# Nanobody replacements at the surface of a Streptomyces DUF1795 protein

The surface covered by this nanobody combined strands, an adjoining loop and a stretch of helix, with hydrophobic side chains lying among polar and charged ones. It belonged to a DUF1795 domain-containing protein from Streptomyces. None of these binders was made or assayed, so every structure and binding effect described here is a prediction.

Target sequence: MTDQSLKESPIPVGFHLVLPPGWGKINLREESINDSILALVDRSINQLPDDIPKDDISKVRMELFKQLKKAARKAEKANGLLLYLPVERIRSTVVPASFVVSEPTDGTGAGIQSDQVLGSLAAGRGNSEPVEIDGSSGIRMERVVPPPEDSETDFASRRVEYVLSMPASPLPRWLAITFSTVGDGNPDSEFSSALVDLFDAVMMTFRWSYT

Starting nanobody: QVQLVESGGGLVQPGGSLRLSCAASGFTFKFKDLKLMGWFRQAPGQGLEAVAAIDSDGGRTYYADSVKGRFTISRDNSKNTLYLQMNSLRAEDTAVYYCAASEDHHGYYGSGTTYWGQGTLVTVSS

In silico complex, binder last:
Amino acid sequence: MTDQSLKESPIPVGFHLVLPPGWGKINLREESINDSILALVDRSINQLPDDIPKDDISKVRMELFKQLKKAARKAEKANGLLLYLPVERIRSTVVPASFVVSEPTDGTGAGIQSDQVLGSLAAGRGNSEPVEIDGSSGIRMERVVPPPEDSETDFASRRVEYVLSMPASPLPRWLAITFSTVGDGNPDSEFSSALVDLFDAVMMTFRWSYT
Amino acid sequence: QVQLVESGGGLVQPGGSLRLSCAASGFTFKFKDLKLMGWFRQAPGQGLEAVAAIDSDGGRTYYADSVKGRFTISRDNSKNTLYLQMNSLRAEDTAVYYCAASEDHHGYYGSGTTYWGQGTLVTVSS
Repeated sequence: MTDQSLKESPIPVGFHLVLPPGWGKINLREESINDSILALVDRSINQLPDDIPKDDISKVRMELFKQLKKAARKAEKANGLLLYLPVERIRSTVVPASFVVSEPTDGTGAGIQSDQVLGSLAAGRGNSEPVEIDGSSGIRMERVVPPPEDSETDFASRRVEYVLSMPASPLPRWLAITFSTVGDGNPDSEFSSALVDLFDAVMMTFRWSYT
Repeated sequence: QVQLVESGGGLVQPGGSLRLSCAASGFTFKFKDLKLMGWFRQAPGQGLEAVAAIDSDGGRTYYADSVKGRFTISRDNSKNTLYLQMNSLRAEDTAVYYCAASEDHHGYYGSGTTYWGQGTLVTVSS
């Protein structure tokens, strides 16, 4: 007889998604994050034509590392756990999109209460709706984020965030998955909407992992 | 380590039907370890679109709104095969269709390895 009489359902330890081809993952919590970034750079470099001069490959390698490191630091500042982004071209196209997985807290390490989460997320956040994914209740929010104030060359981005309650957790815990894309530079275009639809479809494949 | 091979594509008239198959194989491979499988498509000059997905444990399915009621995803674990039955085909269904699968190897945050097939072309034209 087990001593599990107080809890009849397992607590998730992770999750699965079906990702588009050519996407990579950076674990933002690992101590050797640079090694993970270098592995993704190698995947991108391995797609290059065999006839590119070695000096040019070295320059591309350095620039890719800088760009991935910059993306990782930005996600880290947003309390990210994982960063997912394209690292390989598919039919000569690289999608200008990414998403970050995080665990929102109130800054003390304690989980955010559900009514506080709903109230904070609903205030001035644009379109939002309740969702249920793999047994988890949550909220989906969508908005357009203007370019940074001091950057005339950046485009507005389309942002979609899912905030899901962790099932069977004894304390309130949440997982946030935040997608962002500049699309083709117009957040209202059919192309940008198709990228949001792709992310929504990826989220519908989301499953908790208990092992 | 897992290979996914699509078949069943071809040319079909609008209103017709096709059945796509995705055979999975591999060294030290078990089909039940593909916890999540799906079909994606890419039309010429377009991005990748998720069409349908199915898990192995609960039979939970997903369908894109554009294909609901016309397409049916299924898997046969005894044949290591994923299927997509496509009915009432339209010109806008023309695309390369890809099979994909996610494997549960470590159980930590984030999915395990995702495998992709090389695609099969479906052309819907008069």

Residues are numbered sequentially along each chain, not by an antibody scheme. Each mutant was built from and compared with the reference, meaning the best design up to that point.

## Mutant 1: R60S

Replacing the binder's Arg60 with serine reduced predicted binding. This CDR2 arginine had formed a salt bridge with target Asp134, and the mutant could not be placed reliably on the target. Serine is short and uncharged, so losing the bridge may have mattered in this reference.

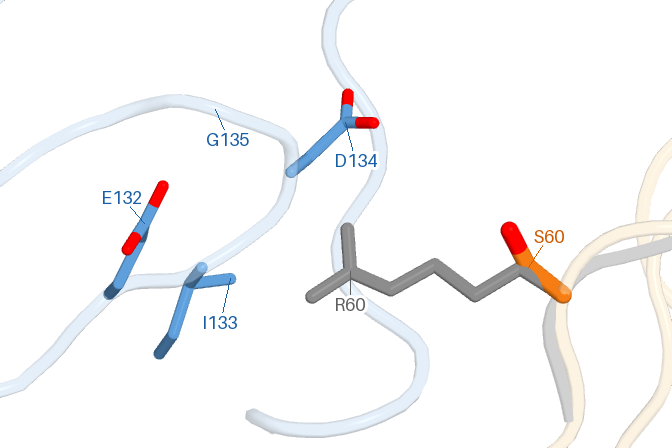
R60S laid onto the reference pose, with the old side chain in gray, the new one in orange, and target Glu132, Ile133, Asp134 and Gly135 in blue. Only one of the repeated predictions is pictured each time, with dashes for its possible hydrogen bonds; the discussion ignores those that don't recur across predictions.

## Mutant 2: D104R

Predicted binding was weaker with D104R. In the binder's CDR3, Asp104 had rested against target His16, whereas the arginine version had no well-defined binding position. The replacement both reversed the charge and lengthened the side chain, and either could have disturbed that contact.

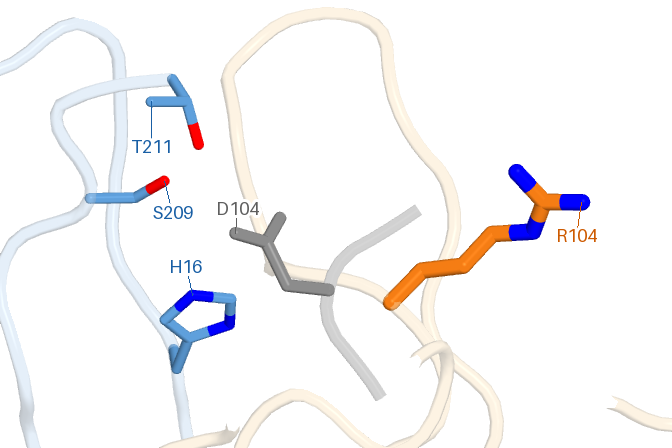
D104R beside target His16, Ser209 and Thr211.

## Mutant 3: L36Y

L36Y, in CDR1, weakened predicted binding. The binder's Leu36 had nestled against target Leu17, Val18, Thr205 and Arg207. The mutant's placement was uncertain, but a rigid, hydroxyl-tipped ring was plausibly too large for the space that leucine filled.

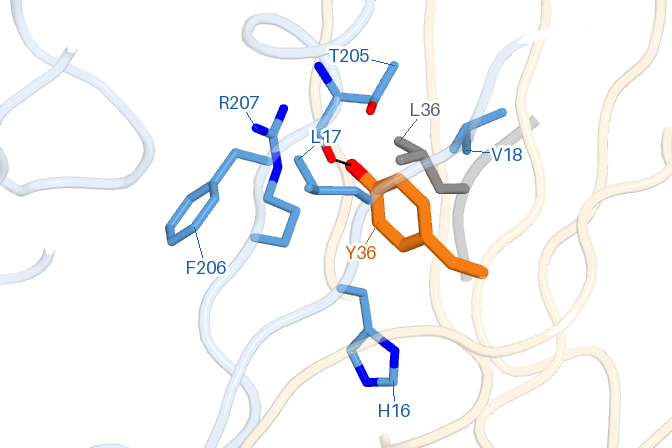
L36Y among target Leu17, Val18, Thr205 and Arg207.

## Mutant 4: D104T

With threonine in place of binder Asp104, predicted binding was reduced. The complex became too uncertain to tell whether the contact with target His16 survived. Threonine is small, so excess length could not account for both this result and that of D104R.

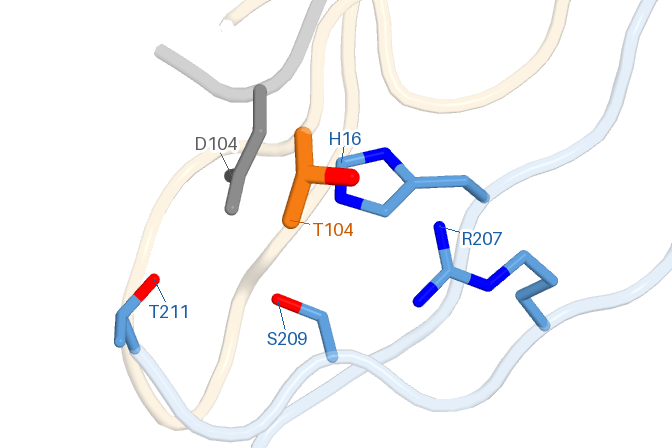
D104T superimposed on the reference pose, near target His16, Arg207, Ser209 and Thr211.

## Mutant 5: R60N

R60N gave weaker predicted binding, and no clear docking arrangement emerged. Asparagine can form hydrogen bonds, but it lacks the charge and reach that let the binder's arginine pair with target Asp134.

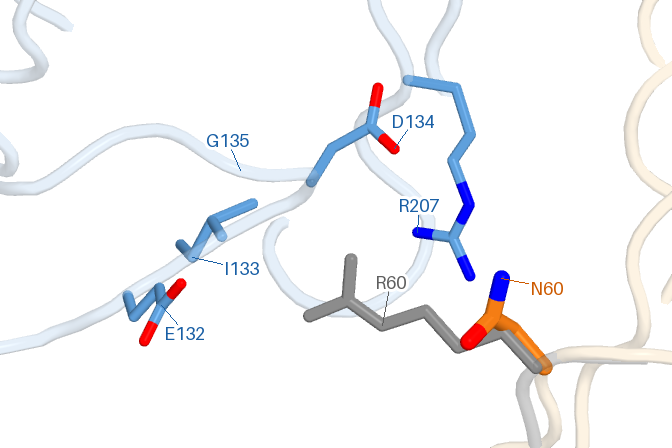
R60N with target Glu132, Asp134 and Arg207.

## Mutant 6: R60H

Histidine at binder position 60 also reduced predicted binding, leaving the nanobody's orientation in doubt. Shorter than arginine and mostly uncharged at neutral pH, it was probably a poor substitute in the salt bridge to target Asp134.

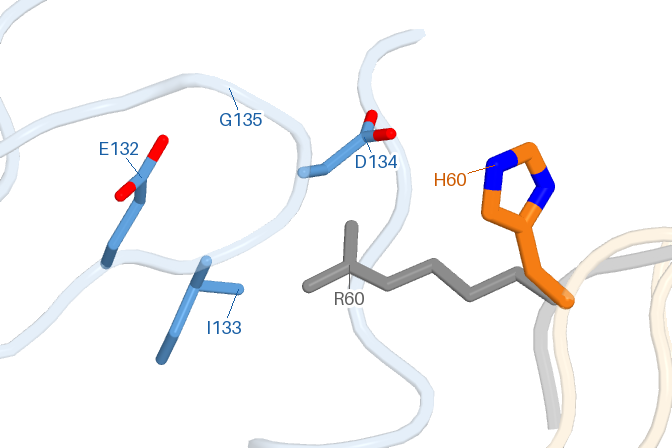
R60H overlaid on the reference pose, beside target Glu132 through Gly135.

## Mutant 7: S102H

The CDR3 replacement S102H was predicted to bind more weakly. Binder Ser102 had only grazed target His16 and Leu17. An imidazole ring may have needed more room than was available, although the modelled complex was too unreliable to show a clash.

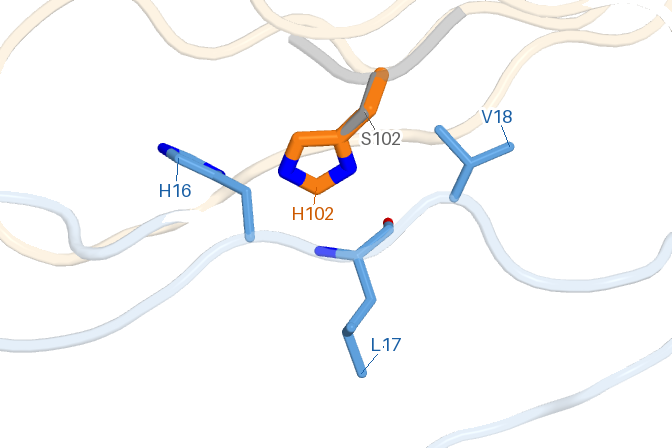
S102H laid onto the reference pose, next to target His16, Leu17 and Val18.

## Mutant 8: D57S

Predicted binding fell when the binder's Asp57 became serine. This CDR2 residue had made no consistent contact with the target, and the mutant's position was unresolved. The contacts did not explain the loss.

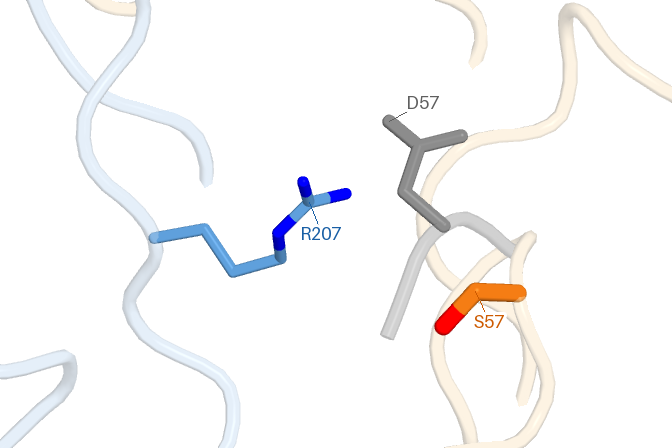
D57S superimposed on the reference pose, with target Arg207.

## Mutant 9: D104Q

D104Q left predicted binding weaker, with no dependable picture of glutamine against target His16. Arginine, threonine and glutamine had now all fallen short of aspartate. That pattern suggested a preference for a short, acidic side chain beside the histidine, though aspartate might also have helped shape CDR3.

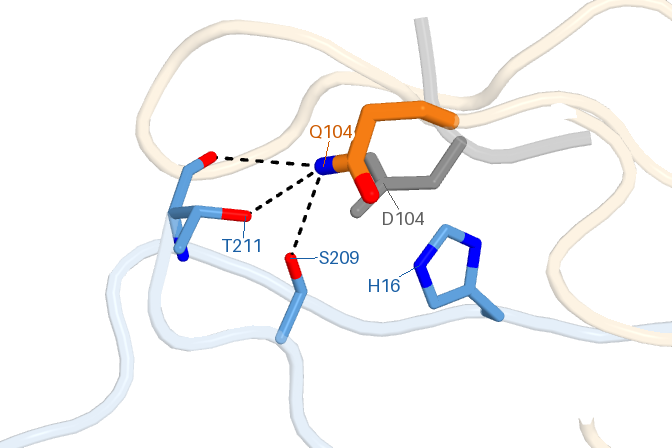
D104Q near target His16, Ser209 and Thr211.

## Mutant 10: T114W

Exchanging the binder's Thr114 for tryptophan reduced predicted binding. The threonine, in CDR3, had brushed target Leu17 and Leu19, while the mutant found no convincing fit. A light contact need not mean spare room, and the large indole may have crowded the target loop.

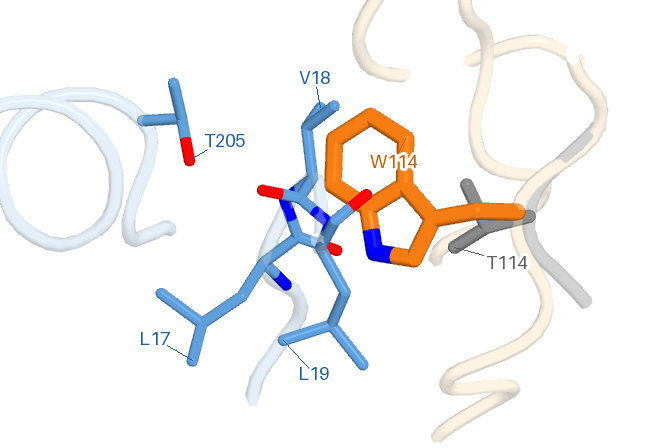
T114W overlaid on the reference pose, with target Leu17, Val18, Leu19 and Thr205.

## Mutant 11: G107M

G107M lowered predicted binding. Binder Gly107, in CDR3, had no persistent partner on the target, and the methionine's contacts could not be established. Glycine permits backbone angles that other residues disfavor, so the cost may have come through loop shape.

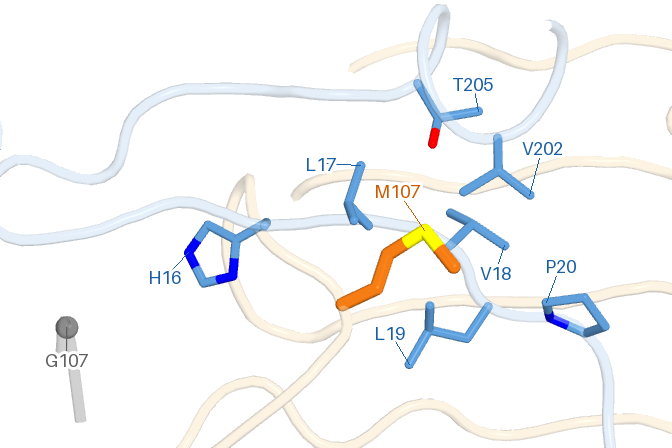
G107M laid onto the reference pose, with target His16 through Pro20, Val202 and Thr205.

## Mutant 12: G107L

Leucine in place of binder Gly107 likewise gave weaker predicted binding. There had been no stable target contact here to lose, and the ill-defined complex offered no evidence that the added hydrophobic side chain gained one.

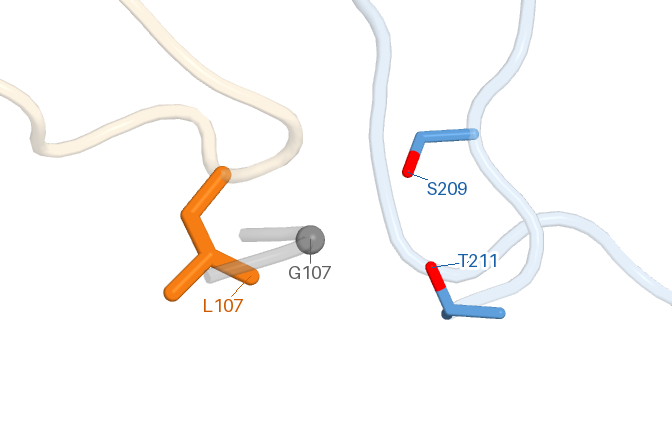
G107L with target Ser209 and Thr211.

## Mutant 13: G107I

For G107I, predicted binding was reduced and the binding geometry again unclear. Three differently shaped hydrophobic residues had all fared worse than a glycine with no regular target contact. This fitted a need for flexibility or small size within CDR3, and the starting nanobody remained the reference.

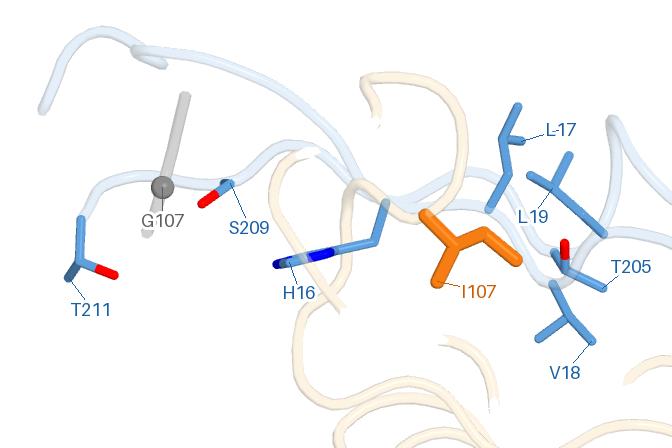
G107I superimposed on the reference pose, with target His16 through Leu19, Thr205, Ser209 and Thr211.

## Mutant 14: T114S

T114S made predicted binding much stronger. Where the binder's threonine had only skimmed target Leu17 and Leu19, serine lay against Leu19 and hydrogen-bonded to its backbone. Elsewhere in CDR3, Ser102 gained a contact with target Val18.

Serine keeps threonine's hydroxyl but lacks its methyl group. Removing that bulk probably let the hydroxyl reach the target backbone and CDR3 settle closer, a reading consistent with the loss seen for tryptophan. This mutant became the reference.

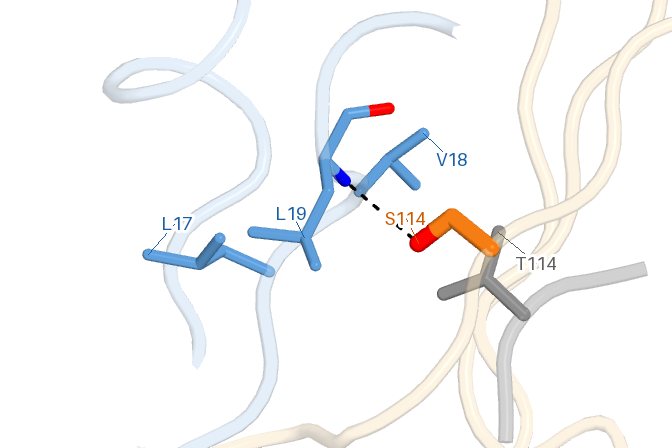
T114S beside target Leu17, Val18 and Leu19.

## Mutant 15: R60S

Made in the reference that now carried Ser114, R60S improved predicted binding and was kept. The binder's Arg60 had formed a salt bridge with target Asp134 and a hydrogen bond to the backbone of target Trp208. Serine traded these for a hydrogen bond to target Arg207, and the backbone of binder Tyr109 gained one to target Lys25.

The same replacement had been unfavorable in the starting nanobody. One interpretation is that a better-seated CDR3 made the salt bridge dispensable, after which a small neutral residue suited the neighborhood of target Arg207 better than a second positive charge.

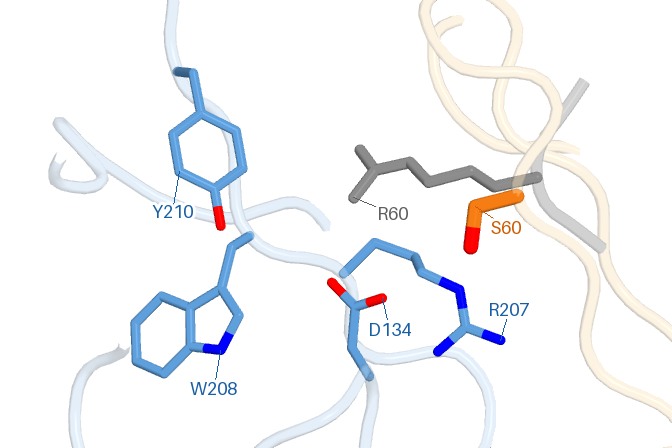
R60S with target Asp134, Arg207, Trp208 and Tyr210.

## The resulting nanobody

The best design was R60S+T114S, with a confidently modelled interface and far stronger predicted binding than the start.

Final sequence: QVQLVESGGGLVQPGGSLRLSCAASGFTFKFKDLKLMGWFRQAPGQGLEAVAAIDSDGGSTYYADSVKGRFTISRDNSKNTLYLQMNSLRAEDTAVYYCAASEDHHGYYGSGTSYWGQGTLVTVSS

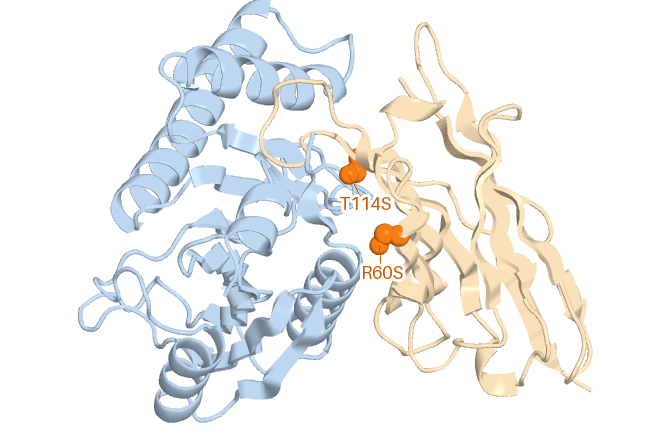
The whole final complex, with the target in pale blue, the binder in pale orange and the R60S+T114S side chains as orange spheres.

## What this target wants from a binder

The predictions favored hydrophobic cover for the target's loop and nearby helix. Binder Leu36, Phe40 and Trp116 all met target Val18, with the first two also reaching target Thr205, while binder Tyr62 lay against target Met204. Binder Tyr109 covered target Val13, Gly14, Phe15 and Leu82. Of these binder positions only 36 was varied, and leucine was preferred to tyrosine.

They also favored small hydroxyl side chains along the target's backbone: binder Ser102 and Ser111 hydrogen-bonded to target Leu17, and binder Ser114 to target Leu19. Aspartate was the best residue tried at binder position 104, beside target His16. At binder position 60 the preference depended on context, with arginine favored alongside Thr114 and serine alongside Ser114.

The binder changes to avoid, by these predictions, were added bulk at positions 36, 102 and 114, large hydrophobic residues in place of Gly107, and serine in place of Asp57. Along this target's loop, a close approach to the backbone appeared to be worth more than a bigger side chain.